# Side-chain swaps in a nanobody against a Bacteroidales effector-binding domain

The target was the effector-binding domain of a transcriptional regulator from Bacteroidales.

Target sequence: MAKVTDIMLLQQPEQMAIIVERCADMNSLGQHIGEGFMRIGTYLKEMNELPSDIPFVEYPAYEEMTTDKIQMVIGFYTANPLPDKGDMRSIIIPSRKVVVCLHKGSYDELANLYNEMAAWIKIKGYEPTGTSVEHYYTGPEVPEKEHVTRVVMPLK

The binder was a 121-residue nanobody, numbered here sequentially along its chain, as is the target.

Starting binder: QVQLQESGGGLVQPGGSLRLSCAASGRTLSTFDVSWFRQAPGKEREFVAVARAIGGRTFYADSVQGRFTVSRDDAKNTVYLQMNSLKPEDTAVYYCAIWRGPPPAGGESYWGQGTQVTVSA

Predicted complex (target, then binder):
């Protein structure tokens, strides 16, 4: 019961986000993500701004990363641009074609979905950018089997 | 709930070979990245190799590239590290570890107890 939806091709509209970039290893990954979300959440509150979608982590080259070099873009979507602050940057994500699927289950099973989506992209004749974006509907308080994650893979 | 047990360490002469095994129980390894790390006395733990679950690729630290090979046998729920052309600098406790931590909160990696590799004339 891993996929909640079909694998879908969508045109994602232009979006705004506030982000921070990190490089971590497997031992510190979760700490960096948690700290990144907390920092951005605090900044949004200071600016009297609400996120316009659930939090995300982008992995720019998910097939090339190693457990000691995990490049990440940690972020929240916003309705409006915000001033940069330190290493937090307000960015515009251009409109783009993406492949999307929703997953229900433990995070350690996401690799199955990743491999299935990559195969789907190849079979359909599209070219992936090599980026994946994970959107987290559920936090750590939820039992592992009940996590809901939206996985997005942009196309060229 | 996952238990990892390394084996295959020992004493070997420079230029020799060893094969380490990491056997898992409690969960299947097929969806995890399975990594090898090592720690020499008085030094920080360092990355050695990883067998990725996504895409099935393997990656190595520069210091072991061309000498070590990581492989997985999903039917036996086991990962191997073949170590060839061993050098005294490879002396360390070797750990296997698995990872796919849950975002957004910090996930936990799971580590084995370690197996000693000593390369000495």

The site on the target took in a loop from Y62 to D68, a largely hydrophobic patch around M26, L29 and I70, and a helix from Y107 to A118, with acidic E134 and E144 nearby. At the start, the binder's CDR2 lay against the loop and helix, W99 of CDR3 covered the patch, and R27 of CDR1 paired with target D108 and E144.

All structures and outcomes came from computation, and none was measured in an experiment. Each step applied one or two swaps to the baseline, the best design up to that point.

## Step 1: I54->L and F59->I

With I54->L and F59->I in CDR2, the design ranked worse and was set aside. Binder I54 had rested against target Y62, A111 and Y114, and binder F59 against E64 and T66. The variant could not be placed reliably on the target. Both swaps kept hydrophobic character while changing shape, and their effects could not be separated.

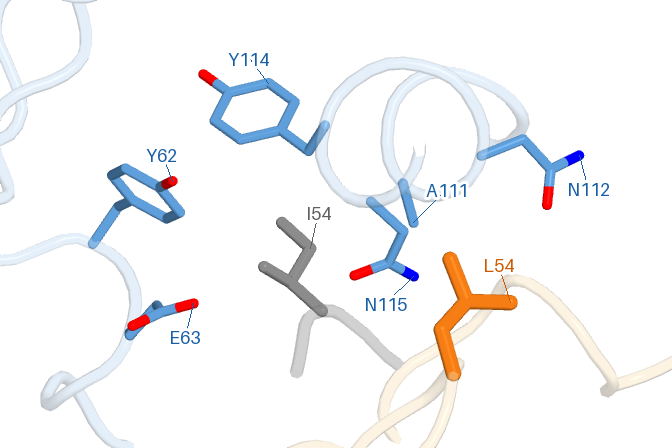
I54->L near target Y62, A111, Y114 and N115, with the variant laid onto the earlier pose; in close-ups the old side chain is gray, the new one orange and the target's residues blue. Each close-up shows one of several predicted models, with close polar atoms joined by dashes; the text follows the consensus of the predictions, so the two can differ.

## Step 2: G101->Q

The CDR3 swap G101->Q was computed to be unfavorable, leaving the baseline unchanged. The glycine had made no consistent target contact, and the variant's placement was uncertain, so contacts offered no explanation. The loop may have needed glycine's backbone freedom just ahead of its run of prolines.

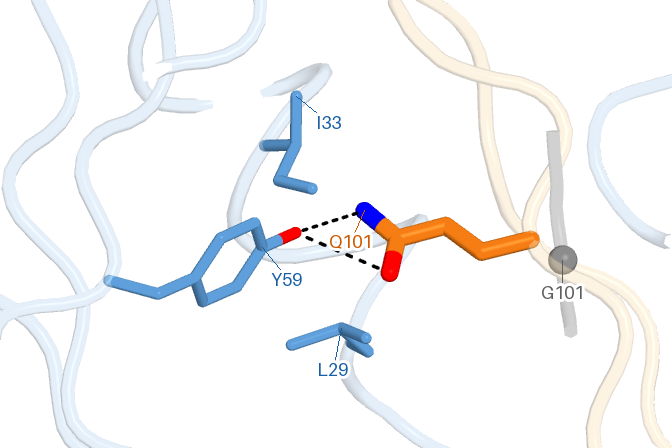
G101->Q with target L29, I33 and Y59.

## Step 3: R52->Y

R52->Y in CDR2 made the modelled interface deteriorate sharply and was discarded. The arginine had donated hydrogen bonds to the backbone of target Y62 and M65 while lying against M65. No dependable pose emerged with tyrosine, whose rigid ring and single hydroxyl probably could not replace a flexible side chain tipped with several donors.

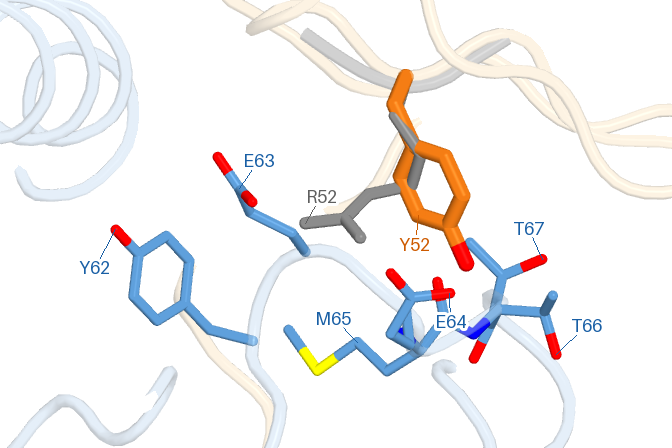
R52->Y near target Y62 through T67, with the variant laid onto the earlier pose.

## Step 4: I54->F

The modelled interface improved with I54->F in CDR2, which became the baseline. Like isoleucine, phenylalanine touched target Y62 and Y114, but it reached E63 and A118 in place of A111. A broad aromatic ring plausibly fitted better between the two tyrosines. Binder R57 also gained a hydrogen bond to the target's E63 backbone, while binder S35 and W111 lost packing against T67 and M26, respectively.

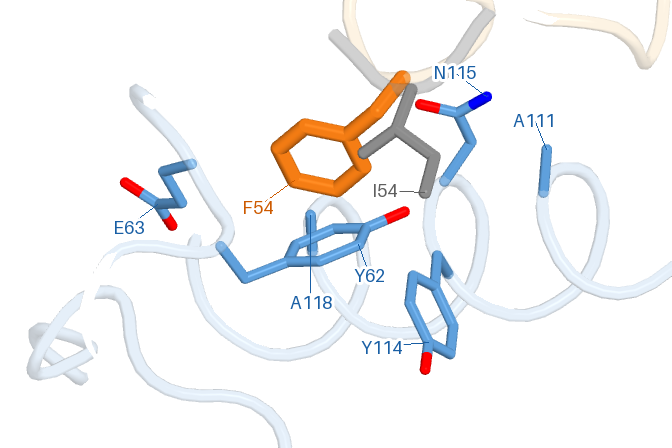
I54->F with target Y62, E63, A111, Y114, N115 and A118.

## Step 5: R52->D

R52->D was predicted to be strongly deleterious and was dropped. The arginine's hydrogen bonds to the backbone of target Y62 and M65 were again at stake, and the variant had no trustworthy pose. Aspartate is short, cannot donate to carbonyls, and would bring negative charge toward target E63 and E64. Both replacements tried here pointed to a need for arginine's reach and donors.

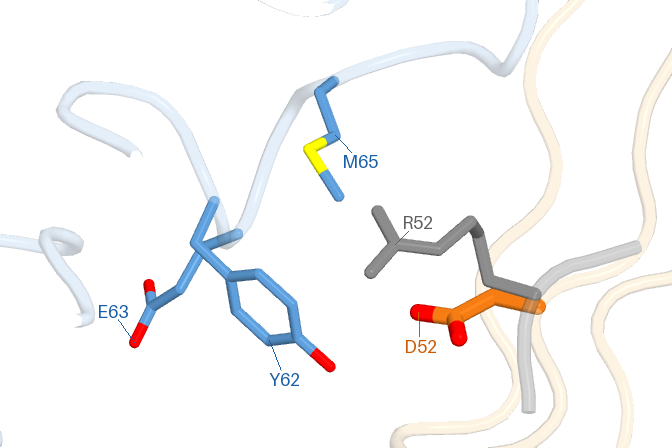
R52->D near target Y62, E63 and M65, with the variant laid onto the earlier pose.

## Step 6: P103->G

In CDR3, P103->G was predicted to be neutral, so the baseline kept its proline. That ring had leaned on target Y107, whereas glycine only grazed L29, I33, Y107 and Y136. Binder W99 picked up a contact with target T67. The proline's packing was apparently dispensable, or its loss was offset.

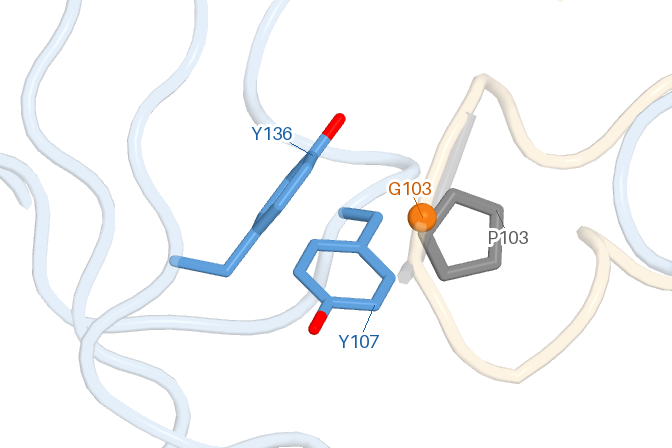
P103->G with target Y107 and Y136.

## Step 7: R27->I and R100->N

Combining R27->I in CDR1 with R100->N in CDR3 ranked far worse, and neither was kept. Binder R27 had formed salt bridges with target D108 and E144, while R100 had touched D108 and paired with E144. The variant's position could not be established. Removing both positive charges from this acidic region was a plausible cause, though neither swap could be blamed individually.

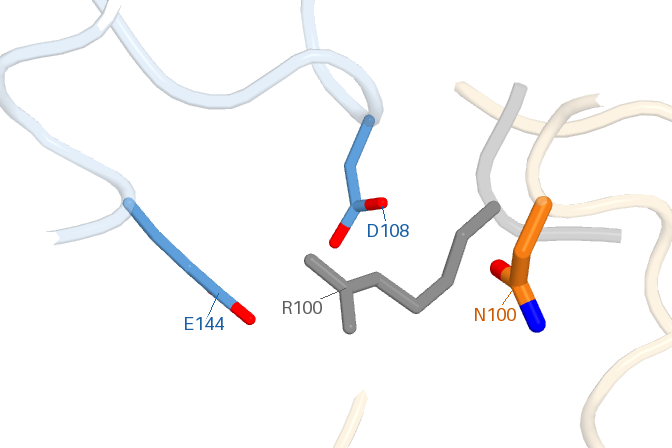
R100->N near target D108 and E144, with the variant laid onto the earlier pose.

## Step 8: G55->L

G55->L in CDR2 was computed to be favorable and was carried forward. Glycine had offered only a backbone hydrogen bond to target N115. Leucine preserved it and added packing against N115 and A118, probably covering helix surface that had lain open. Binder W99 gained contact with target T67, and binder S109 and W111 with M26. Binder R27 lost its bridge to target E144, and binder P104 its contact with the target's F37.

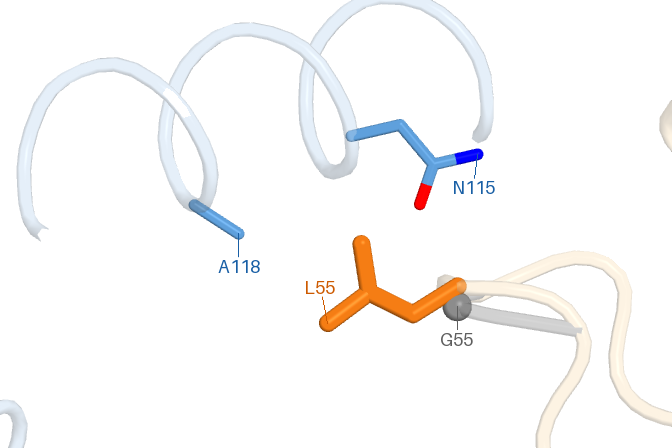
G55->L with target N115 and A118.

## Step 9: T31->I and V50->Y

The modelled interaction got much weaker with T31->I in CDR1 and V50->Y in CDR2, and the baseline stood. Binder T31 had hydrogen-bonded to the backbone of target D108, and binder V50 had sat against T66. The new pose was unreliable. Isoleucine lacks threonine's hydroxyl and tyrosine may have crowded the target loop, so either could have been responsible.

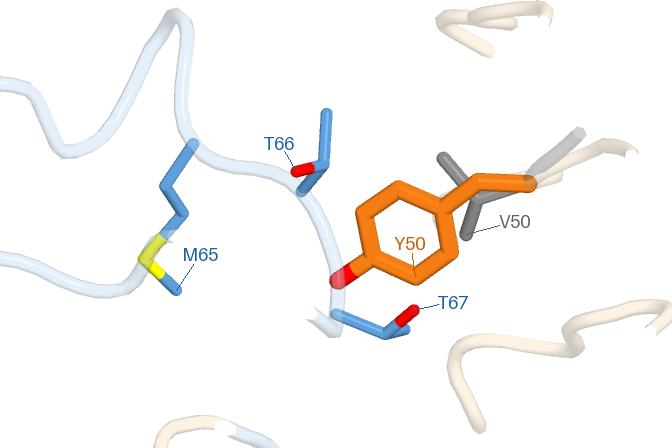
V50->Y with target M65, T66 and T67.

## Step 10: D33->H

D33->H in CDR1 ranked far worse and was not adopted. The aspartate had been in contact with target T67, and the histidine variant did not settle into a credible pose. The ring may have been too bulky there, or the lost charge may have helped organize the binder's own loops.

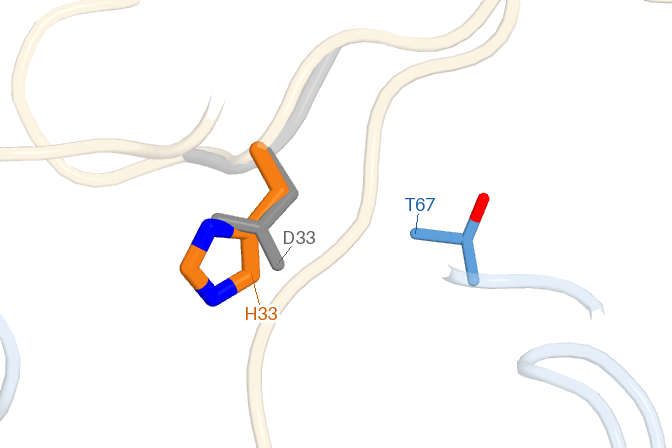
D33->H near target T67, with the variant laid onto the earlier pose.

## Step 11: F54->H

F54->H made the modelled interface deteriorate, so phenylalanine stayed. Histidine still touched target Y62 and Y114 and formed a hydrogen bond to N115, but lost the contacts with E63 and A118. Binder P102 also met target Y62. The new polar bond apparently did not make up for a smaller, less hydrophobic ring.

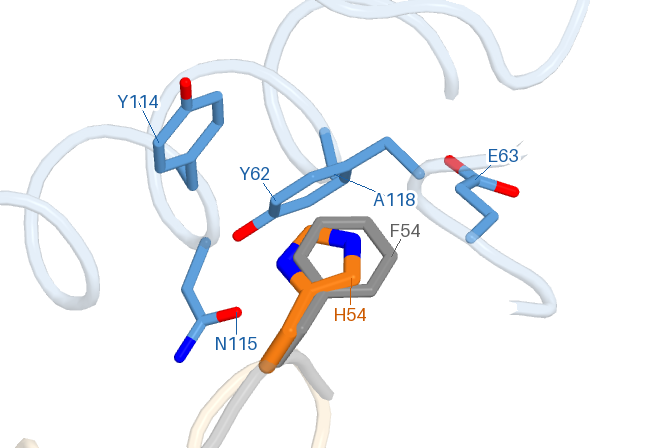
F54->H with target Y62, E63, Y114, N115 and A118.

## Step 12: R27->N and S109->Y

R27->N in CDR1 together with S109->Y in CDR3 was computed to be highly unfavorable, and both were discarded. Binder R27 had bridged to target D108, while binder S109 had touched M26 and hydrogen-bonded to N27. No reliable complex was obtained. Lost charge pairing or crowding by tyrosine could each have accounted for this.

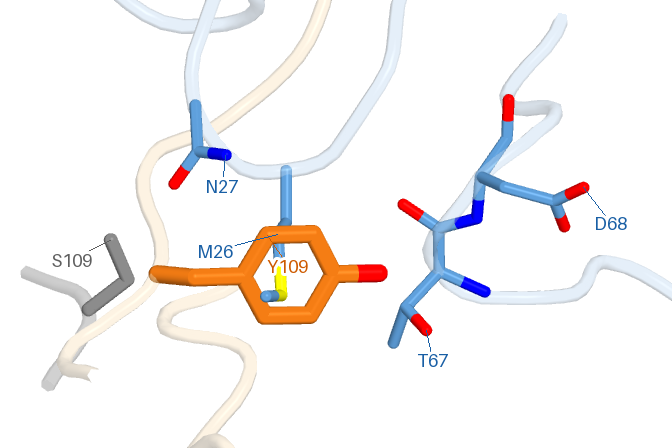
S109->Y near target M26, N27, T67 and D68, with the variant laid onto the earlier pose.

## Step 13: F54->W and R100->M

The pair F54->W and R100->M was predicted to be severely deleterious and went no further. Binder F54 had fitted among target Y62, E63, Y114 and A118. Binder R100 had lain against Y107 and D108, with salt bridges to D108 and E144. The variant's placement was too uncertain to show whether the larger ring, the methionine or both were at fault.

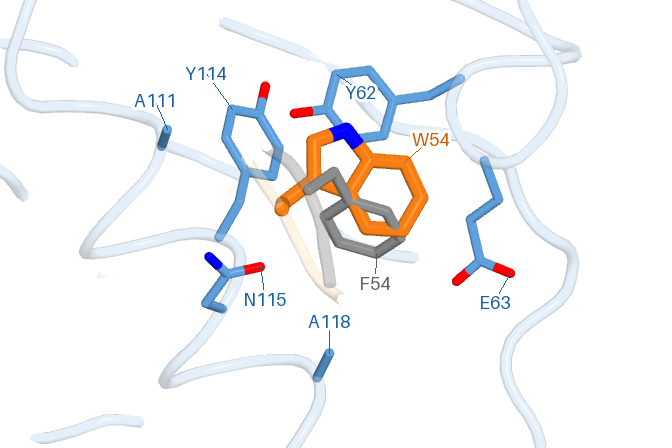
F54->W near target Y62, E63, A111, Y114, N115 and A118, with the variant laid onto the earlier pose.

## Step 14: R57->K and P103->G

With R57->K in CDR2 and P103->G in CDR3, the modelled interaction got stronger, and both entered the baseline. Lysine kept arginine's hydrogen bond to the backbone of target E63 and added salt bridges with E63 and E64. Glycine gave up proline's packing against Y107 and merely brushed L29, I33, Y59 and Y136. Binder W111 lost its hydrogen bond to target N27.

Since P103->G alone had been neutral on an earlier baseline, lysine's charge pairing was the likelier source of the gain, but R57->K was never tried alone.

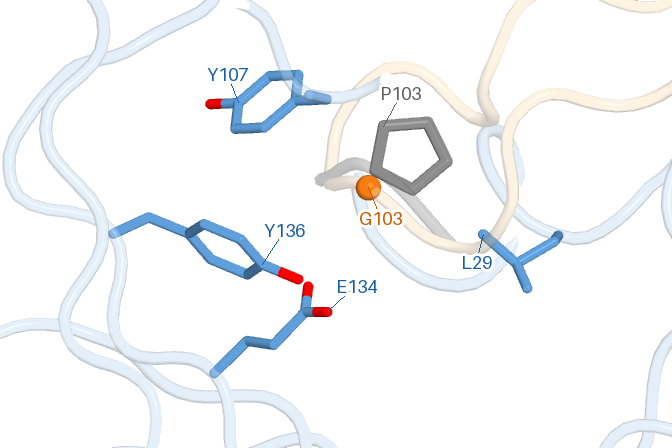
P103->G with target L29, Y107, E134 and Y136.

## Step 15: G106->R

The design ranked worse with G106->R in CDR3, which was not retained. Glycine had skimmed target G30, and arginine found no lasting partner, although binder R100 gained a salt bridge with target D108. The contacts did not explain the decline; reduced loop flexibility was one possibility.

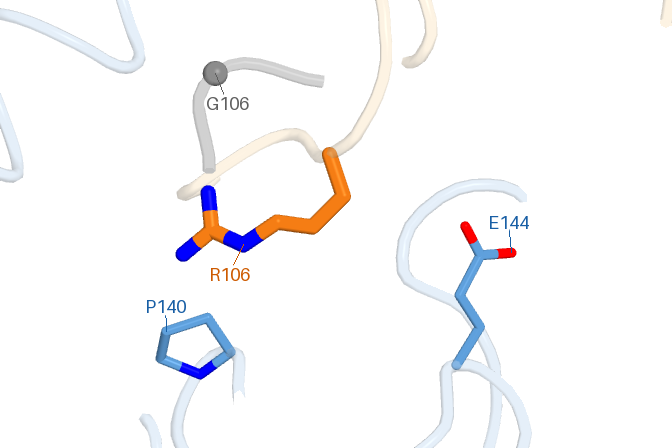
G106->R near target P140 and E144, with the old binder laid onto the new pose.

## Step 16: F54->L and L55->V

The modelled interface deteriorated markedly with F54->L and L55->V, so the baseline held. Leucine at 54 still touched target Y62, E63 and Y114, and valine at 55 kept the backbone hydrogen bond and packing with N115. Neither smaller side chain reached A118, however. Binder K57 also lost its hydrogen bond and salt bridge to target E63. Together the swaps seemed to loosen CDR2's hold on both helix and loop.

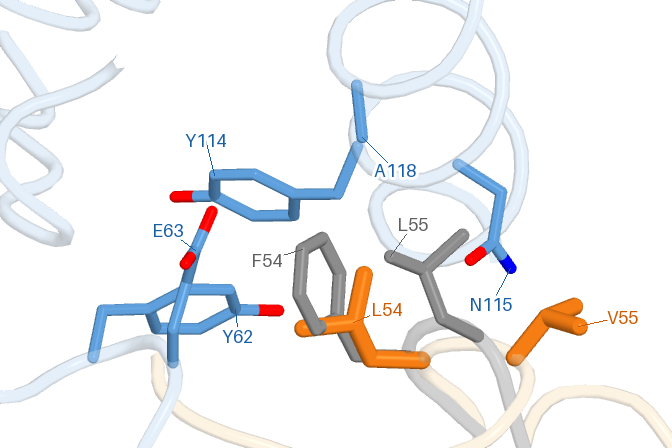
F54->L and L55->V with target Y62, E63, Y114, N115 and A118.

## Step 17: R100->S

R100->S in CDR3 was predicted to be beneficial and became the baseline. Arginine had touched target Y107 and D108 and paired with E144, whereas serine kept only the D108 contact. Binder W111 regained its hydrogen bond and packing with target N27. A small side chain may have let CDR3 seat more comfortably, outweighing the lost salt bridge. This suggested that losing R100's charge did not by itself explain steps 7 and 13.

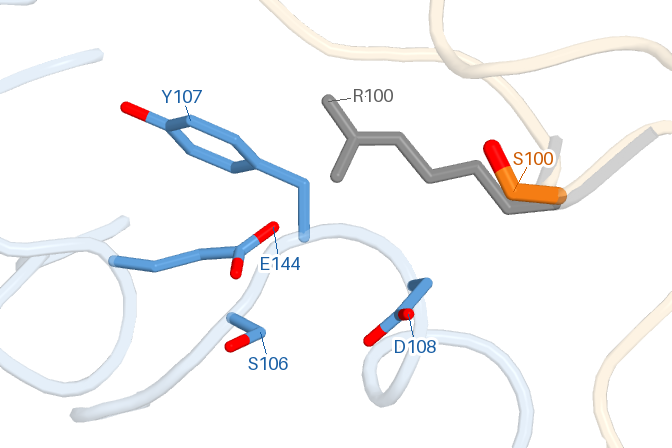
R100->S with target S106, Y107, D108 and E144.

## Step 18: G103->W

G103->W in CDR3 was computed to be strongly unfavorable and was left out. Glycine had made only glancing contact with target I33, Y59, Y107, E134 and Y136, while tryptophan pressed against Y107 and D108. Binder P102 newly met target L29 and M65, and binder W111 lost packing with N27. The large ring probably displaced a loop that had accommodated either proline or glycine.

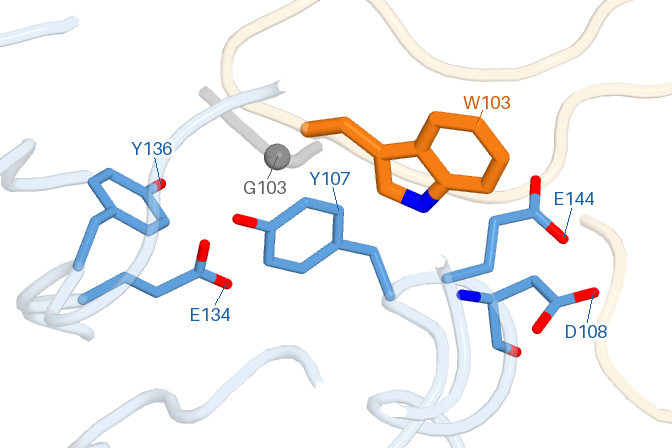
G103->W with target Y107, D108, E134, Y136 and E144.

## The resulting design

The best design came from step 17 and carried I54->F, G55->L, R57->K, R100->S and P103->G. It ranked far better than the start, and its interface was predicted with confidence.

Final binder: QVQLQESGGGLVQPGGSLRLSCAASGRTLSTFDVSWFRQAPGKEREFVAVARAFLGKTFYADSVQGRFTVSRDDAKNTVYLQMNSLKPEDTAVYYCAIWSGPGPAGGESYWGQGTQVTVSA

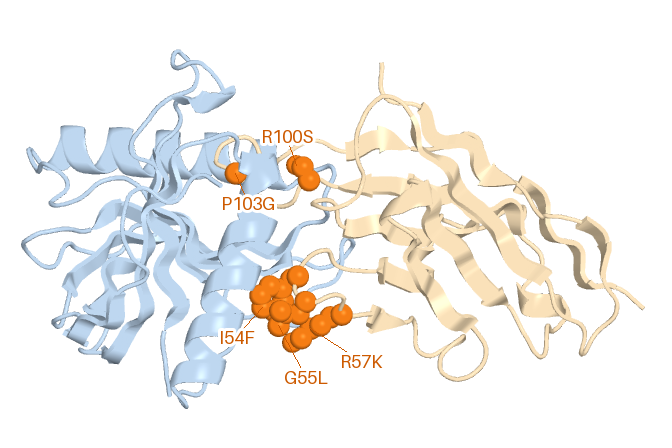
The whole final complex, with the target pale blue, the binder pale orange and the side chains that differ from the start as orange spheres.

## What the target wants from a binder

The predictions favored a CDR2 that held both the target's loop and its helix. That meant arginine at binder position 52 for the backbone of Y62 and M65, phenylalanine at 54 against Y62 and Y114, and leucine at 55 over N115 and A118. Lysine at 57 suited the acidic E63, though its benefit was seen only alongside another swap.

In CDR3, the models favored serine over arginine at 100 and accepted glycine or proline at 103. Binder W99 covered the target's hydrophobic patch, with binder W111 against M26 and N27, but neither was varied. Binder R27, T31, V50, F59 and S109 also made contacts worth preserving, although they were changed only in pairs. Binder E108 ended close to the like charges of target D108 and E144, an untested liability.

The predictions argued against tyrosine or aspartate at 52, histidine at 33 or 54, shrinking 54 and 55 together, and putting long or bulky side chains in place of the CDR3 glycines at 101, 103 and 106. Added size was favored where CDR2 met the target helix, and an added hydrogen bond or salt bridge did not guarantee a better modelled interface.